# Side-chain choices in a minibinder against a bacterial DUF3310 protein

The surface that this binder covers on its target, a bacterial DUF3310 domain-containing protein, is built mostly from helices. It offers a hydrophobic patch of phenylalanine and leucine side chains, accompanied by charged glutamates, arginines and a lysine.

Target sequence: MSALEKQVGGGHYRVGGIQPVQYAEANELRFLEACVVKRVTRHNREGGKGRQDIEKAIHELQLLLELRYGGES

Starting minibinder, 89 residues: SEAAYKQAERNTKFMFRLMKEESNYAKKHFKARKIPNQAEYERQLDSIIAKIEIAKNNVDEAAVDILYSQLMDVMEAMLKDDEELRAAQ

Predicted starting complex, target first:
Amino acid sequence: MSALEKQVGGGHYRVGGIQPVQYAEANELRFLEACVVKRVTRHNREGGKGRQDIEKAIHELQLLLELRYGGES
Amino acid sequence: SEAAYKQAERNTKFMFRLMKEESNYAKKHFKARKIPNQAEYERQLDSIIAKIEIAKNNVDEAAVDILYSQLMDVMEAMLKDDEELRAAQ
């Protein structure tokens, strides 16, 4: 029985779908990948940062590109 | 509740492992790129990771979120220095 079948949260903090951290763990994402998924999932929801989340996700993708593919022209 | 606490514990342990792994990878990558101030960046990363470990041990998700932002700021500064070094070549 996976954690995905368990409802968690106080009041209605929990969204009804898969949480970003659960997705990241299940798919063995690296840190920067998990960060981007979190930001694109929540930027327009309660607790999200809107434009700032998207701008930071772009920066995180740029860092990911350098760290994983840096040295490719 | 106990279920919420266990989920927070799982989340903080998971995030700590990911952040530590990425910190180690970033140190190795930018050292090979010979960015300026590498030793100072490594000290900052190590200090942040140590604080994240304490926050993880306390199951303090809010503290982990704050420290995550600090970790990202250091890695972005390292990337900026690498970009400036490459532009000067």

The patch comprises target Phe31, Leu32, Leu63 and Leu67, and binder helices 1 and 3 both lie against it. Helix 1 also reaches target Val21, Glu25, Arg30 and Arg68, while helix 3 meets target Lys38 and His59. Both contact target Glu66.

All structures and binding outcomes here come from computation, and none has been measured. Each design makes one substitution in the binder and is compared with the running best, initially the starting sequence.

## 1. Phe30→Tyr

Phe30→Tyr leaves predicted affinity about the same and is not kept. In helix 1, the phenylalanine rests against target Leu63, Glu66 and Leu67, whereas tyrosine only grazes Leu63. The salt bridge from binder Glu22 to target Arg30 also disappears. The contacts do not explain why these losses are tolerated.

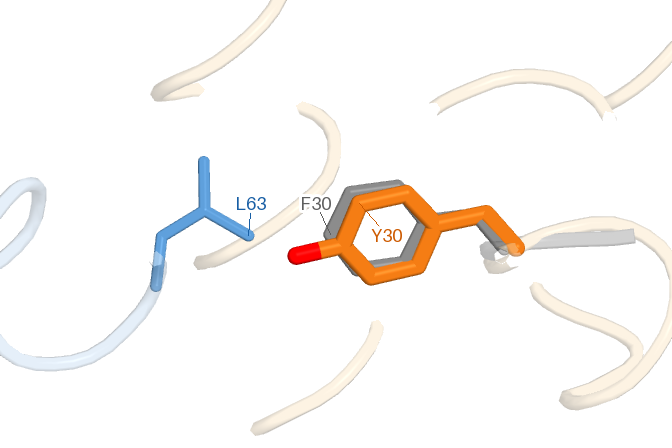
Phe30→Tyr near target Leu63, with the old binder overlaid on the new pose, the old side chain in gray, the new in orange and the target residue in blue. Only one of the repeated predictions is pictured each time, with dashes for its possible hydrogen bonds; the discussion ignores those that don't recur across predictions.

## 2. Arg86→Asn

Arg86→Asn makes little difference to predicted binding, so arginine stays. This helix 3 residue forms a salt bridge with target Glu66, while asparagine has no lasting partner on the target. The bridge may be worth little, as is common for ion pairs that compete with water.

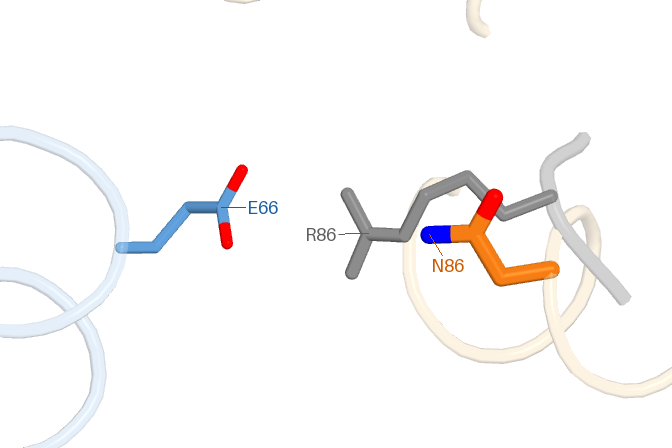
Arg86→Asn shown with target Glu66.

## 3. Glu76→Leu

With Glu76→Leu, predicted affinity is much higher, and this design becomes the running best. The glutamate in helix 3 contacts target His59; leucine keeps that contact and adds target Leu63. Extending the nonpolar packing without having to desolvate a charge probably accounts for the gain.

Elsewhere, binder Glu22 gains a hydrogen bond to the backbone of target Phe31. Binder Tyr25 gives up its packing and backbone hydrogen bond with target Leu67 and meets target Arg30.

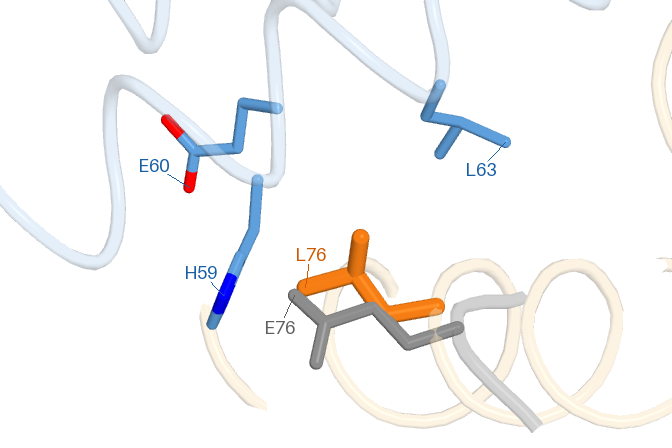
Glu76→Leu with target His59, Glu60 and Leu63.

## 4. Met19→Ala

Met19→Ala is predicted to improve binding and is carried forward alongside Leu76. Both methionine and alanine touch target Phe31 from helix 1, but the surrounding contacts shift. Binder Gln7, Leu18 and Tyr25 gain packing against target Gln22, Arg30 and Leu67, respectively, while target Phe31 loses its contact with binder Met15 and its backbone hydrogen bond with binder Glu22. A plausible reading is that the smaller side chain lets the helix settle more comfortably over the ring.

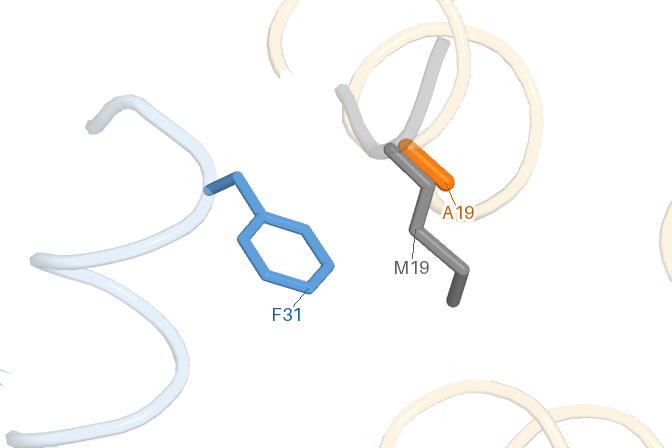
Met19→Ala beside target Phe31.

## 5. Arg10→Tyr

Arg10→Tyr gives a much poorer predicted binder and is dropped. In the running best, this helix 1 arginine lies against target Glu25 and forms a salt bridge with it. Tyrosine preserves the packing but offers a hydrogen bond in place of the charge pair. Binder Gln7 also loses its hold on target Gln22, as does binder Met15 on target Val21, so the cost may reflect both the missing charge and a disturbed neighborhood.

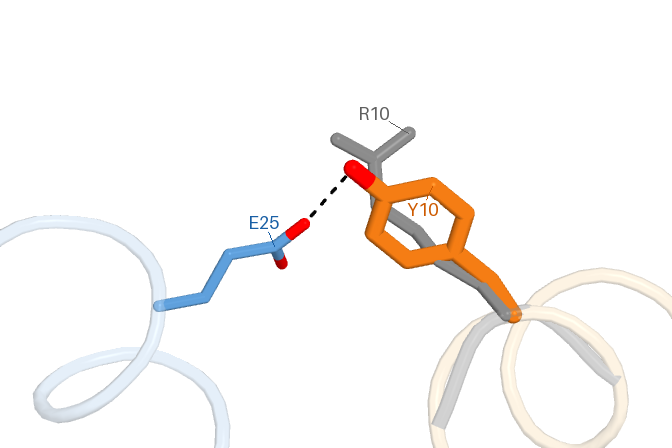
Arg10→Tyr beside target Glu25.

## 6. Asn11→Tyr

Asn11→Tyr is expected to hurt binding greatly, and the running best stands. Asparagine, in helix 1, makes a hydrogen bond to target Gln19 and touches target Val21. Tyrosine retains only the Val21 contact, and again binder Gln7 and Met15 part from target Gln22 and Val21. The bulky ring seems ill suited to a site where a short amide finds a polar partner.

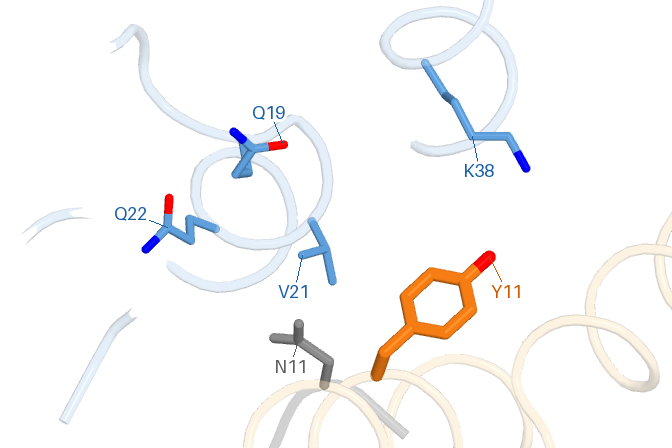
Asn11→Tyr with target Gln19, Val21, Gln22 and Lys38.

## 7. Glu22→His

Predicted affinity is much lower with Glu22→His, which is discarded. Both side chains sit against target Phe31 and Leu32 from helix 1, though binder Met75 loses contact with Phe31. That modest change hardly explains so large a drop. The negative charge may matter, since in the starting design this glutamate pairs with target Arg30 and Arg68.

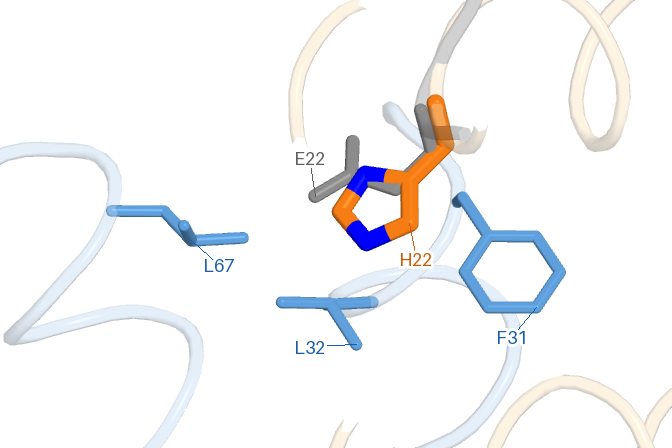
Glu22→His with target Phe31, Leu32 and Leu67.

## 8. Phe14→Val

Phe14→Val is roughly neutral for predicted binding and is not adopted. The helix 1 phenylalanine covers target Val21, Ala24 and Glu25, and valine still reaches Val21 and Glu25. Binder Arg10, Leu18 and Tyr25 lose packing against target Glu25, Arg30 and Leu67, respectively. Even so, a smaller hydrophobic group appears sufficient here.

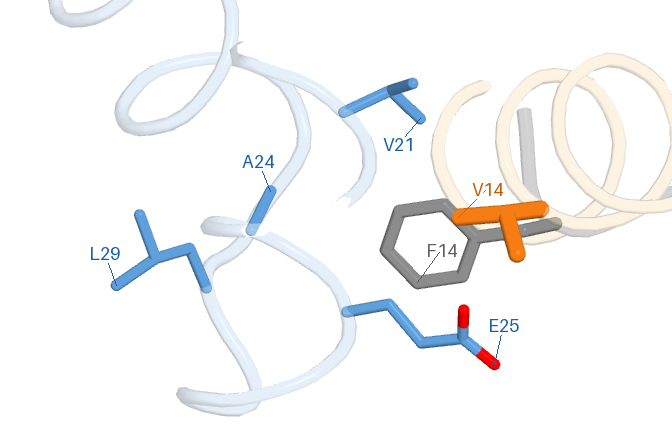
Phe14→Val with target Val21, Ala24, Glu25 and Leu29.

## 9. Ala26→Leu

Ala26→Leu yields a comparable predicted binder, so alanine remains. From helix 1, alanine just brushes target Leu67, whereas leucine packs against it. Binder Met75 and Leu79 also reach Leu67, and Met75 adds target Leu32.

In exchange, binder Ala19 loses target Phe31, binder Glu22 loses target Leu32, and binder His29 loses its hydrogen bond to target Glu66. The gains and losses may simply cancel.

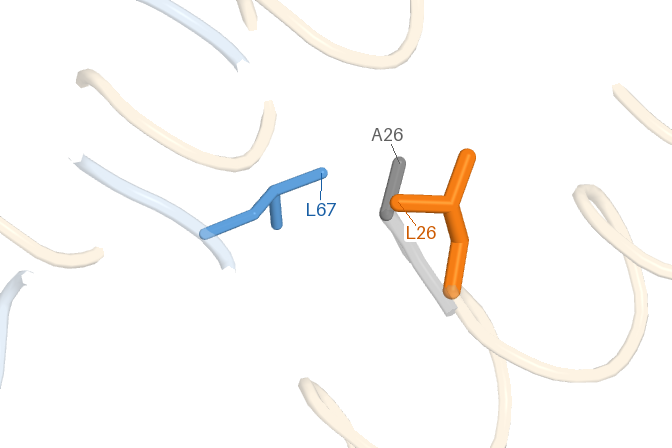
Ala26→Leu beside target Leu67.

## 10. Glu22→Lys

Glu22→Lys is predicted to impair binding severely and is set aside. Glutamate lies against target Phe31 and Leu32, but the lysine variant cannot be placed reliably on the target, so its contacts are unknown. Repulsion between the new positive charge and the target's arginines is one possible cause.

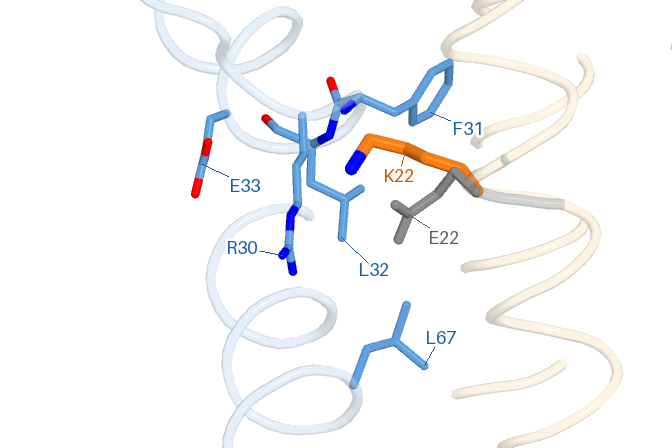
Glu22→Lys, with the variant superimposed on the earlier design's pose, near target Arg30, Phe31, Leu32, Glu33 and Leu67.

## 11. Ala19→Tyr

After Ala19→Tyr, predicted affinity is far lower, and alanine is retained. Either residue contacts target Phe31, so the contacts alone give no reason. Since alanine outperforms both methionine and tyrosine, the likely lesson is that space beside the target's ring is limited.

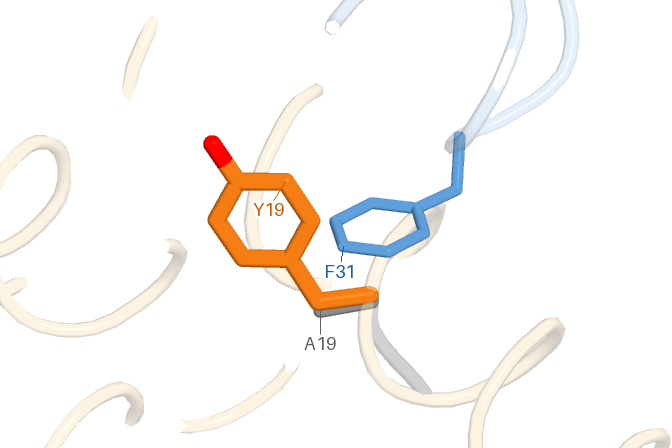
Ala19→Tyr beside target Phe31.

## 12. Arg10→Met

Arg10→Met makes a poorer predicted binder and is not kept. Methionine is long and flexible like arginine, but it forms no salt bridge with target Glu25 and scarcely reaches it. Both uncharged replacements fall short, which suggests that this charge pair contributes to predicted affinity.

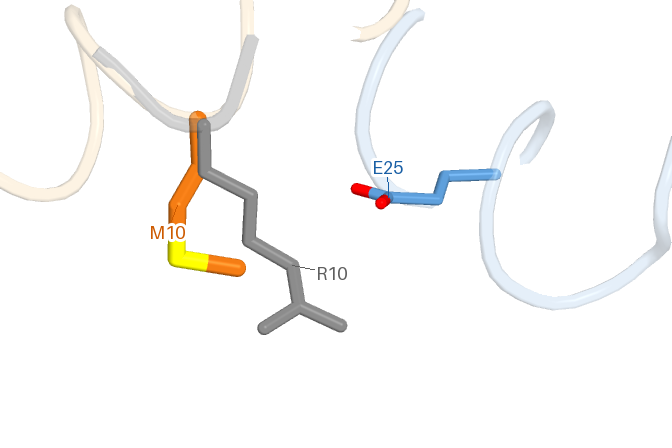
Arg10→Met shown with target Glu25.

## 13. Phe30→Asn

Phe30→Asn is expected to hurt binding badly, so phenylalanine stays. Its packing against target Leu63, Glu66 and Leu67 vanishes, with no persistent contact from asparagine to replace it. Binder Ala19 and Glu22 lose target Phe31 and Leu32, respectively, and the hydrogen bond from binder His29 to target Glu66 breaks. A small polar group is presumably a poor cover for the target's leucines.

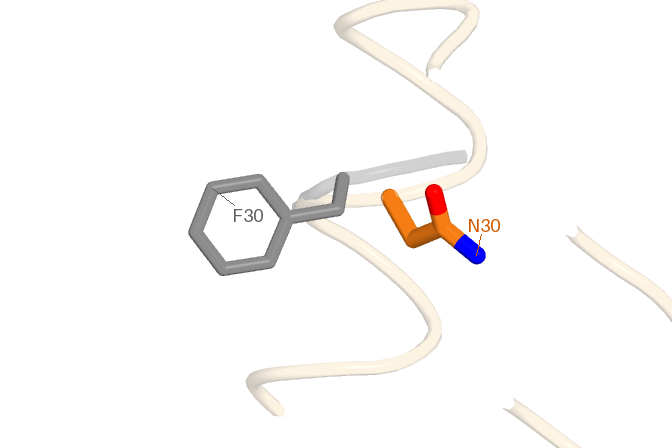
Phe30→Asn, with the old binder overlaid on the new pose and no target residue near enough to be drawn.

## 14. Phe30→Val

Predicted affinity is lower with Phe30→Val, and the running best is unchanged. Valine sustains none of the ring's target contacts, and binder Ala19, Glu22 and His29 suffer the same losses as with asparagine. Being hydrophobic is apparently not enough. Tyrosine is tolerated despite little direct contact, so a large aromatic ring may also help by supporting the binder's local shape.

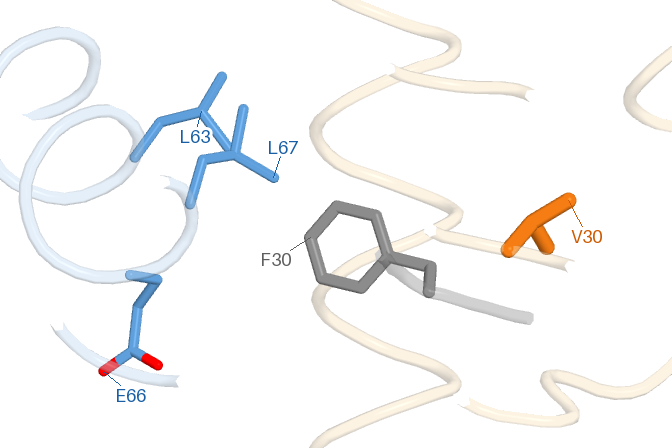
Phe30→Val with target Leu63, Glu66 and Leu67.

## 15. Glu22→Arg

Glu22→Arg produces a far poorer predicted binder and is dropped. As with lysine, no trustworthy bound arrangement emerges to compare with glutamate's packing against target Phe31 and Leu32. The two results together suggest that this site disfavors positive charge.

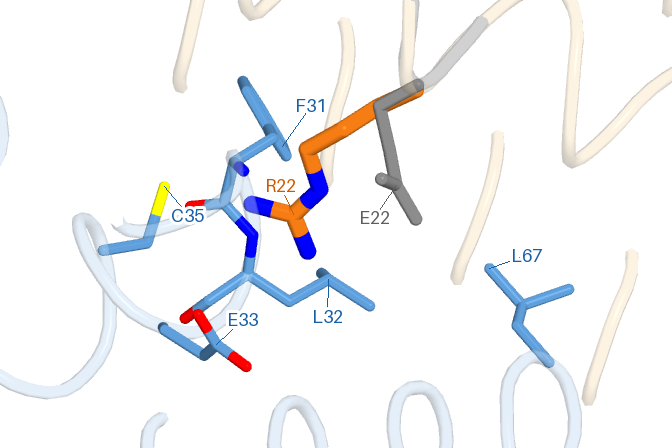
Glu22→Arg, with the variant superimposed on the earlier design's pose, near target Phe31, Leu32, Glu33, Cys35 and Leu67.

## 16. Glu22→Ser

Glu22→Ser is predicted to impair binding sharply, so glutamate remains. Serine touches target Phe31 but not Leu32, and a new salt bridge from binder Glu21 to target Arg30 fails to compensate. Because serine is small and neutral, neither crowding nor repulsion can explain every result at position 22. Glutamate's combination of reach and negative charge is the more likely requirement.

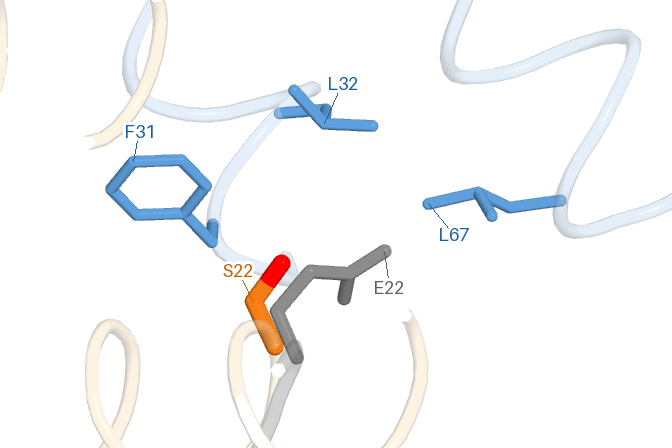
Glu22→Ser with target Phe31, Leu32 and Leu67.

## 17. Leu79→Thr

Leu79→Thr lowers predicted affinity and is not carried forward. Leucine in helix 3 spans target Gln62, Leu63 and Glu66, while the shorter, more polar threonine reaches only Glu66. Binder His29 loses its packing and hydrogen bond with that glutamate, and binder Glu83 brings a like charge close to it. Binder Glu22 also loses target Leu32. Reduced nonpolar coverage and less favorable electrostatics could both contribute.

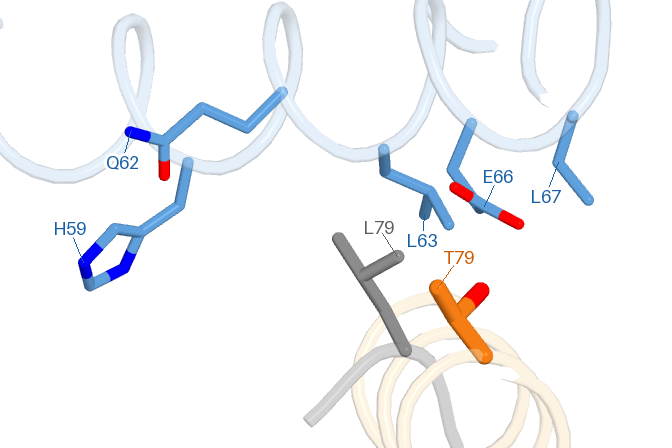
Leu79→Thr with target His59, Gln62, Leu63, Glu66 and Leu67.

## 18. Tyr25→Glu

Tyr25→Glu is expected to help binding and joins Ala19 and Leu76 in the running best. The helix 1 tyrosine leans on target Leu67 and donates a hydrogen bond to its backbone. Glutamate trades both interactions for a salt bridge with target Arg30. Complementing that positive charge appears to be worth more than the ring's contacts.

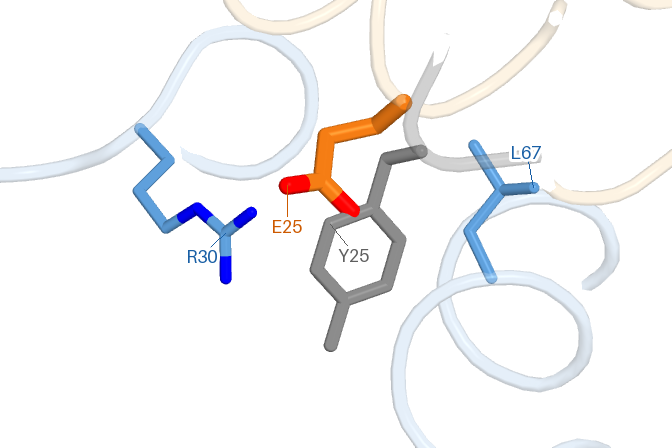
Tyr25→Glu with target Arg30 and Leu67.

## 19. Tyr68→Asn

With Tyr68→Asn, predicted affinity is essentially unchanged, and tyrosine is kept. This helix 3 residue contacts target Phe31 and Cys35, whereas asparagine touches only Phe31. Binder Met15 gains contacts with target Phe31 and Ala34, which may offset the loss.

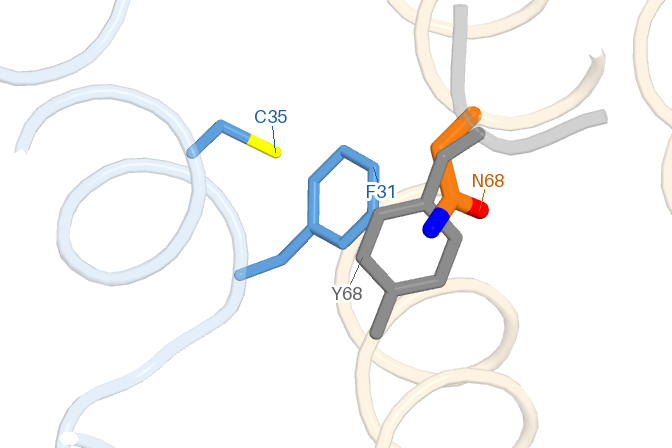
Tyr68→Asn with target Phe31 and Cys35.

## The overall best design

The best design carries Met19→Ala + Tyr25→Glu + Glu76→Leu. It is a much better predicted binder than the start, and its interface is modelled with confidence.

Final sequence: SEAAYKQAERNTKFMFRLAKEESNEAKKHFKARKIPNQAEYERQLDSIIAKIEIAKNNVDEAAVDILYSQLMDVMLAMLKDDEELRAAQ

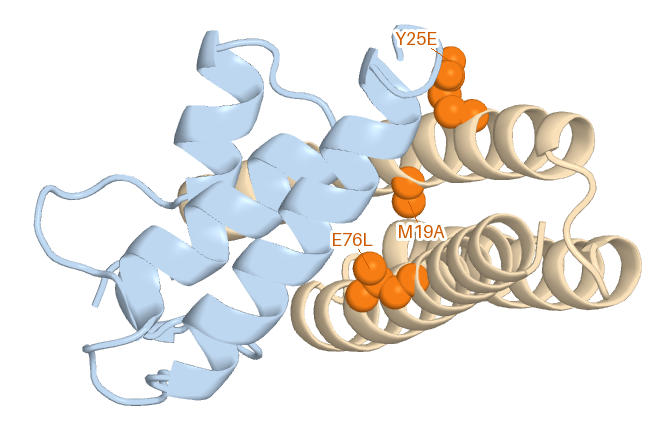
The whole final complex, with the target in pale blue, the binder in pale orange and the side chains that differ from the start as orange spheres.

## What this target wants from a binder

The predictions favor covering the hydrophobic patch with side chains sized to each site. Target Phe31 is surrounded by binder Leu18, Leu71, Met72 and Met75, and is best matched by a small alanine at binder position 19. Around target Leu63, the preferred binder residues are leucine at 76 and 79 and an aromatic ring at 30.

They also favor particular polar partners along helix 1: binder Arg10 for target Glu25, binder Asn11 for target Gln19, and a glutamate at binder position 25 for target Arg30. Binder Glu22 tolerates none of the replacements tried. In the final model it lies against target Phe31 and Leu32 and pairs with target Arg68, despite the nearby negative charge of target Glu33.

Binder positions 14, 68 and 86 each accept the smaller residue tested with little predicted effect. The changes to avoid, according to the predictions, are bulk at 11 or 19, small side chains at 30, polar ones at 76 or 79, and removal of the positive charge at 10 or the negative charge at 22.